How does a small helical protein grip a surface where oily side chains lie among polar groups and stretches of bare backbone? Covering the oily parts releases water, but any polar group buried along the way needs a new partner. That is the problem posed by this site on adenosine kinase from Thermodesulfobacteriota, and the binder facing it is a 64-residue minibinder with three helices.

Target sequence: MQIFVSGSLAYDRIMSFPGKFSDHILPDKIHILNVCFMVDGLDERFGGTAGNIAYSLNLLEEKPVILACAGKDFDSYEKWLRQQGLSLKGVRQVDTEHTAGAYITTDKSDNQITGFNPGAMKHPSQFDFSRVPPDDALAIVAPGNLQDMQEYPRAYRDLHIPYIFDPGQSLPAFNGEQLKDMITGARILVSNDYELEMIMKATGETKAQLLERAEVIITTLGEKGSLITERNGRTTQVPAARIARCVDPTGAGDAYRSGLIKGLAMGWELPRAALVASTCASFAVEYLGTQEHSFSLDEFWARFEENYGKPA

Starting binder sequence: SEEEENEKYFGRLAIMAFFFKLGGFSLKEIIEIFEDNLVRAFPQRRKVQEEFIERLKKLLEEEQ

Every structure here, and every rise or fall in binding, is a computed prediction that no experiment has checked. Each mutant is made from the best design so far, called the parent, and compared with it. Replacements always belong to the binder.

What happens when Leu27Ser and Ile33Asn put two polar side chains into helix 2?

Result: Predicted affinity is lower, and the parent stays. In the parent, Leu27 only grazes target Leu33, while binder Ile33 rests against target Asn117. The mutant cannot be placed reliably, so its contacts are unknown. Lost hydrophobic packing, at the interface or within the binder, is a plausible cause.

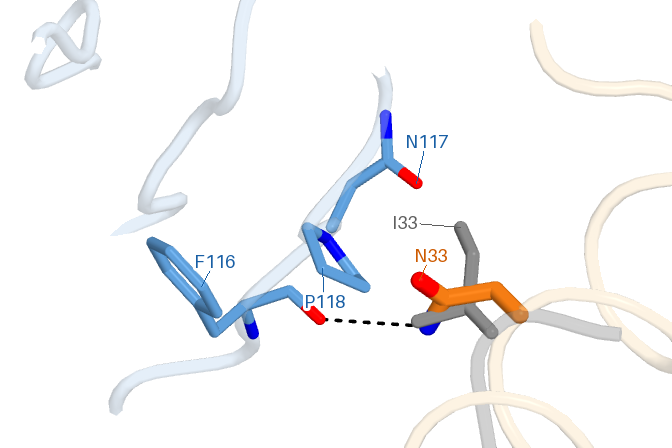
Ile33Asn beside target Phe116, Asn117 and Pro118, with the old side chain in gray, the new one in orange and target residues in blue. Each close-up shows one of several predicted models, with close polar atoms joined by dashes; the text goes by what most predictions agree on, which may be fewer bonds.

What about Gly23Asn in helix 1 together with Leu56Phe in helix 3?

Result: A predicted gain, and this mutant becomes the parent. Gly23 hardly reaches target Tyr103, whereas asparagine packs against it. Phe56 keeps leucine's contact with target Ile30 and adds target Leu33, although binder Phe18 loses target Ile32. The larger side chains may fill spare room, but neither can be credited alone.

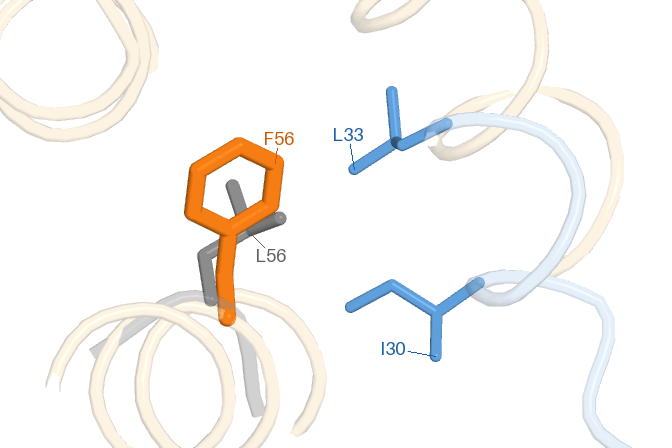
Leu56Phe with target Ile30 and Leu33.

How does helix 1 take Phe10Trp and Phe18Ile?

Result: The mutant comes out behind in the prediction and is set aside. Phe10 only brushes target Asp28, while tryptophan lies against target Pro27 and hydrogen-bonds to its backbone. Ile18 retains phenylalanine's contact with target Phe37 and adds target Ile32 and Leu33. These richer contacts do not explain the loss.

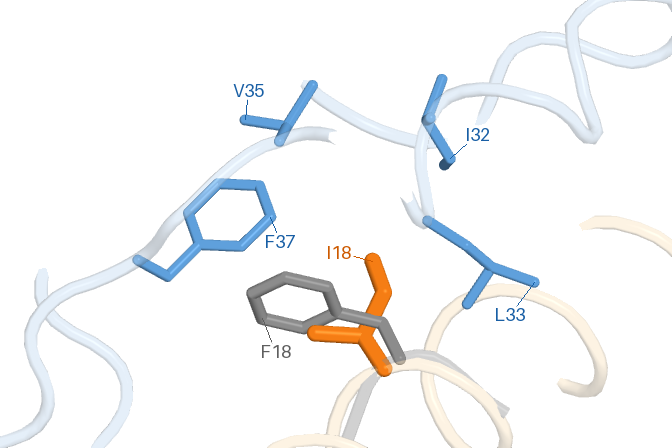
Phe18Ile among target Ile32, Leu33, Val35 and Phe37.

Suppose helix 1 instead receives a charge reversal, Arg12Glu, and a smaller side chain, Phe19Val. Which way does binding move?

Result: By the model, this mutant is more likely to bind, and both replacements are carried forward. Glu12 gives up arginine's hydrogen bond to the backbone of target Gln112 but stays against target Ile113. Phe19 meets target Phe17, Phe21, Val39 and Thr105, whereas valine meets target Met15 and Thr105. A compact side chain may fit this hydrophobic patch more easily, or the change of charge may help.

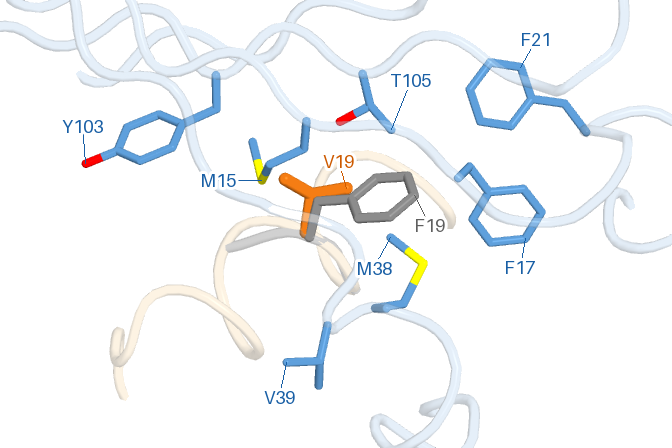
Phe19Val with nearby target residues, including Met15, Phe17, Phe21 and Thr105.

What follows from Phe20Gln in helix 1 and Val39Phe in helix 2?

Result: A large predicted loss, so neither is kept. The parent's Phe20 lies across target Tyr103, Gly115 and Phe116, and its Val39 sits against target Leu146 and Ala173. No trustworthy arrangement emerges for the mutant. Flexible, polar glutamine is probably a poor substitute for a flat ring on that surface, and phenylalanine may crowd the space that valine occupies.

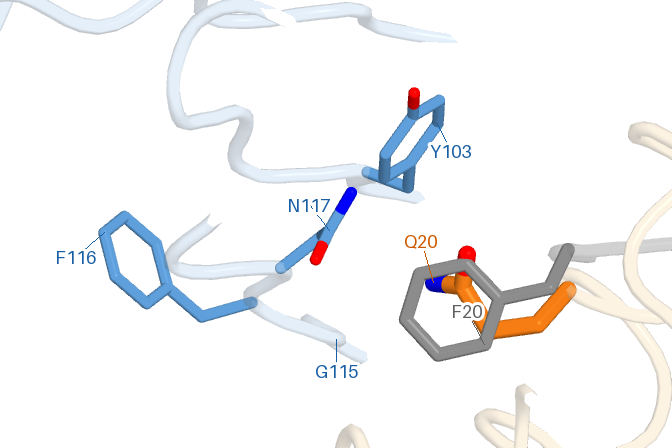
Phe20Gln with target Tyr103, Gly115, Phe116 and Asn117.

And Met16Gln in helix 1, paired with Phe52Met in helix 3?

Result: The pair is predicted to destabilize the complex greatly and is dropped. In the parent, Met16 runs along the target strand at Ile113, Thr114 and Gly115, and Phe52 covers target Ile30. The mutant's position is uncertain. Burying an amide against the strand could be costly, as could removing the ring from helix 3, and the two effects cannot be separated.

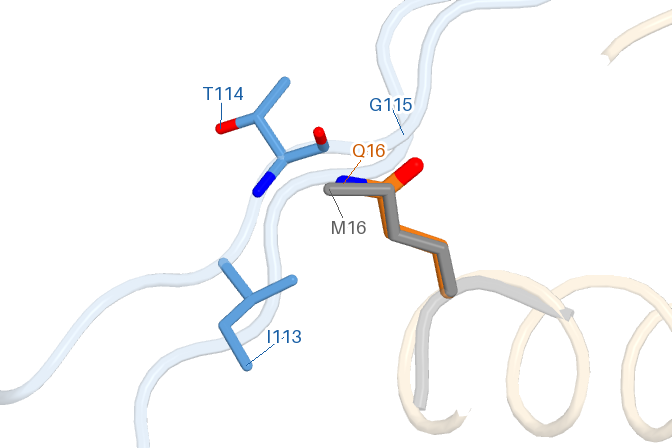
Met16Gln, laid onto the parent's pose, with target Ile113, Thr114 and Gly115.

What does one replacement in each helix do, with Glu12Leu, Arg40Lys and Arg46Leu?

Result: Predicted affinity is far lower, and the parent stands. There, Glu12 contacts target Ile113 and Arg46 skims target Pro172, while Arg40 leans on target Leu146 and hydrogen-bonds to the backbone of target Gly144. Without a dependable model of the mutant complex, the loss cannot be traced to any one of these.

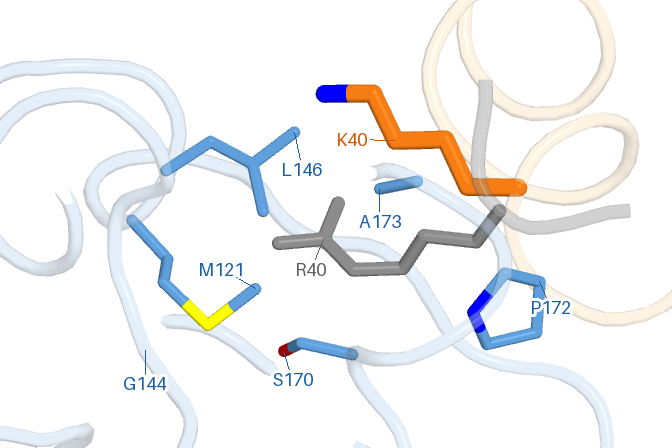
Arg40Lys, overlaid on the parent's pose, near target Met121, Gly144, Leu146 and Ser170.

What if Arg40Lys comes with Glu12His, leaving Arg46 alone?

Result: This mutant also falls far behind in the prediction and is discarded. It has no reliable placement, so the fate of the contacts with target Ile113, Gly144 and Leu146 is unknown. Lysine keeps the charge but lacks arginine's broad, flat end, which suggests that charge alone is not enough at position 40. Both lysine mutants also remove Glu12, however, and that could matter as much.

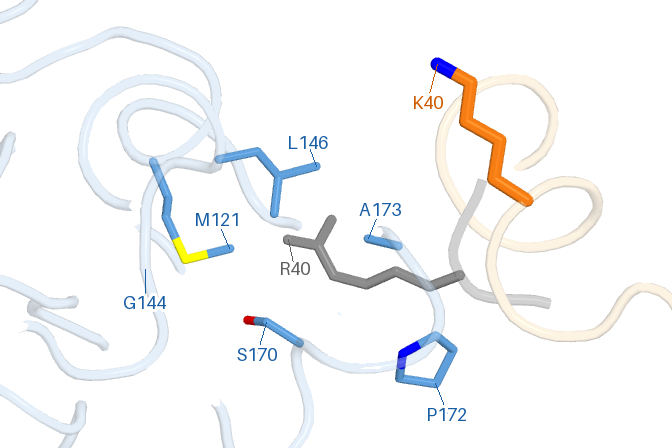
Arg40Lys with target Gly144, Leu146, Ser170 and their neighbors.

How do Glu7Leu and Phe18Trp fare in helix 1?

Result: Predicted binding is essentially unchanged, and the parent is retained. Glu7 scarcely meets target Ile25, while leucine settles on target Pro27. Phe18 contacts target Leu33 and Val35 in this parent; tryptophan shifts to target Phe17, Phe37 and Val39 and hydrogen-bonds to the backbone of target Val35. It appears to trade one patch for another, with no net benefit from the pair.

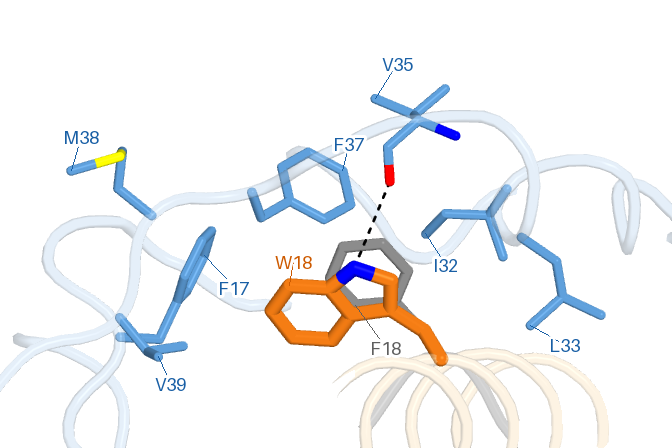
Phe18Trp among target Phe17, Leu33, Val35, Phe37 and Val39.

What comes of Arg40Ser in helix 2 and Leu59Lys in helix 3?

Result: The model makes this mutant much less likely to bind, so it goes no further. Serine loses arginine's hold on target Gly144 and Leu146 and only brushes target Pro172 and Ala173. Lys59 grazes target His31, where leucine has no lasting contact, and binder Leu22 picks up target Met15. Serine is probably too short to reach target Leu146, though Lys59 may share the blame.

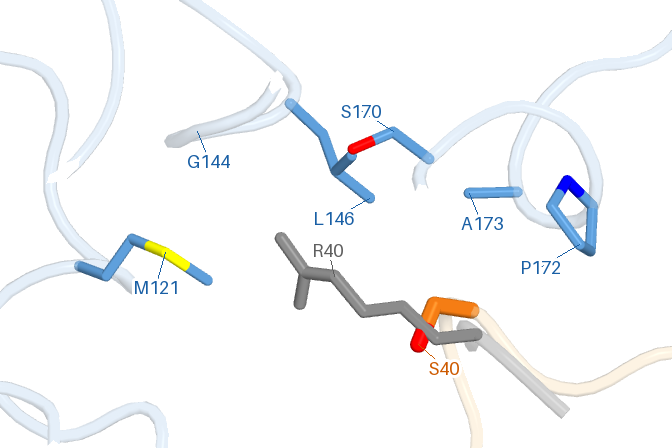
Arg40Ser with target Gly144, Leu146, Pro172 and Ala173.

Where do Phe18Ile, Arg40Tyr and Arg55Glu, one in each helix, take the design?

Result: Predicted affinity is higher, and all three pass into the new parent. Ile18 contacts target Ile32, Leu33 and Phe37, in place of phenylalanine's Leu33 and Val35. Tyr40 keeps the packing against target Leu146 without the hydrogen bond to target Gly144, so in this combination neither that bond nor a positive charge is required. A large side chain with a flat face may be what counts. Position 55 has no steady target contact before or after. Phe18Ile has now appeared in both a loss and a gain, leaving its own effect unresolved.

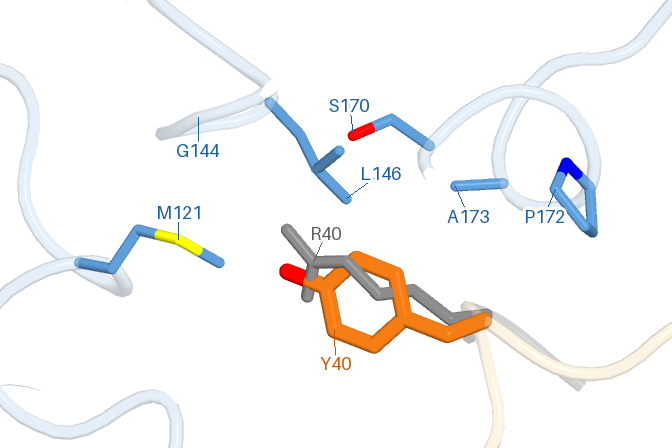
Arg40Tyr beside target Met121, Gly144, Leu146 and Ser170.

What about Met16Thr and Ala17Leu in helix 1, with Phe42Trp in the loop after helix 2?

Result: The prediction is about level, and the parent stays. Threonine only skims target Ile113, Thr114 and Gly115, where methionine packs closely. Leu17 firms up alanine's faint contact with target Leu33, and Trp42 adds target Leu171 to Pro172 and Met198. Binder Glu7 and Tyr40 also gain target Pro27 and Met121, respectively, and binder Arg46 hydrogen-bonds to the backbone of target Pro172. These additions may offset looser packing on the strand.

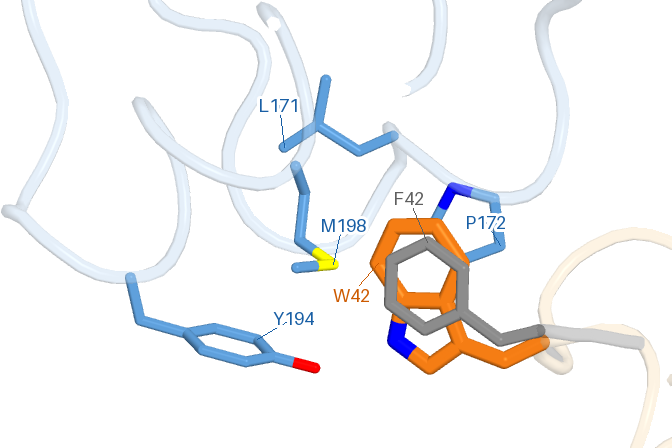
Phe42Trp with target Leu171, Pro172, Tyr194 and Met198.

How does the binder respond to Ala41Phe in that loop and Phe56Leu in helix 3?

Result: There is no appreciable predicted change, and neither is adopted. Position 41 only grazes target Pro172 with either side chain. Leu56 keeps target Ile30 but loses target Leu33, while binder Glu55 gains target Ile30 and Tyr40 gains target Met121. The ring at position 56 therefore seems dispensable in this setting.

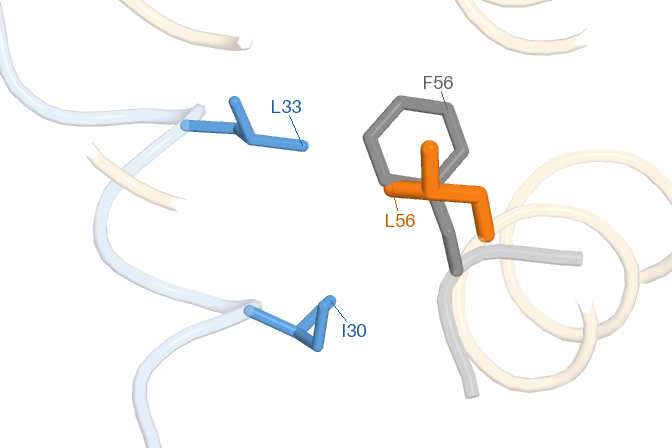
Phe56Leu beside target Ile30 and Leu33.

What is the effect of Gly11Ile and Asn23Ile in helix 1, together with Arg46Trp in helix 3?

Result: A large predicted loss, which leaves the parent in place. Ile11 packs against target Ile25 and Pro27, where glycine hardly reaches Ile25, and Ile23 adds target Met15 to Tyr103. Trp46 loses arginine's slight contact with target Pro172. Elsewhere, Tyr40 gains target Met121, but binder Leu22 leaves target Val39, and binder Val39 loses both its packing and its backbone hydrogen bond with target Ala173. The added bulk may shift the binder enough to spoil contacts some distance away.

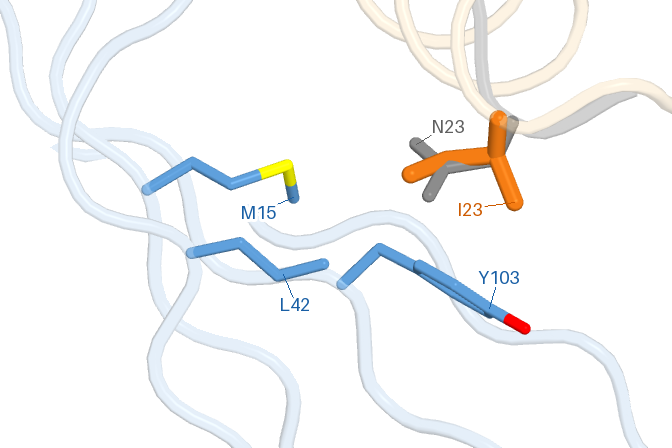
Asn23Ile with target Met15, Leu42 and Tyr103.

The best design overall carries Arg12Glu, Phe18Ile, Phe19Val, Gly23Asn, Arg40Tyr, Arg55Glu and Leu56Phe. It comes out far ahead of the start in the prediction, with a confidently modelled interface.

Its sequence: SEEEENEKYFGELAIMAIVFKLNGFSLKEIIEIFEDNLVYAFPQRRKVQEEFIEEFKKLLEEEQ

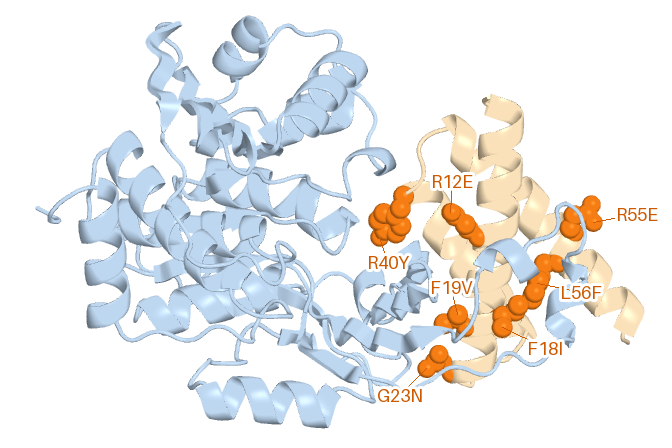
The whole final complex, with the target in pale blue, the binder in pale orange and side chains that differ from the start as orange spheres.

So what does this target want from a binder? The predictions favor a largely hydrophobic face on helix 1: Ile15 and Ile18 around target Phe37, Met16 along the strand at target Ile113, compact Val19 against target Met15, and aromatic Phe20 across target Tyr103, Gly115 and Phe116. Polar Glu12 and Asn23 flank that face. On helix 3, they favor hydrophobic side chains at positions 52, 56 and 59 over target Ile30, with either phenylalanine or leucine serving at 56.

Along helix 2, the favored design has a salt bridge from Asp36 to target Lys122 and a hydrogen bond from Asn37 to the backbone of target Phe116, though neither position is varied. It holds Val39 close to target Ala173, a large, flat side chain at position 40 against target Leu146, and an aromatic ring at loop position 42 over target Pro172 and Met198.

The predictions disfavor combinations that put lysine or serine at 40, glutamine at 16 or 20, polar residues at 27 and 33, or bulky hydrophobic ones at 11, 23 and 46. Since every mutant changes several positions, these preferences are inferences. Overall, the predictions favor side chains that fit while preserving the existing interface over those that merely add contacts.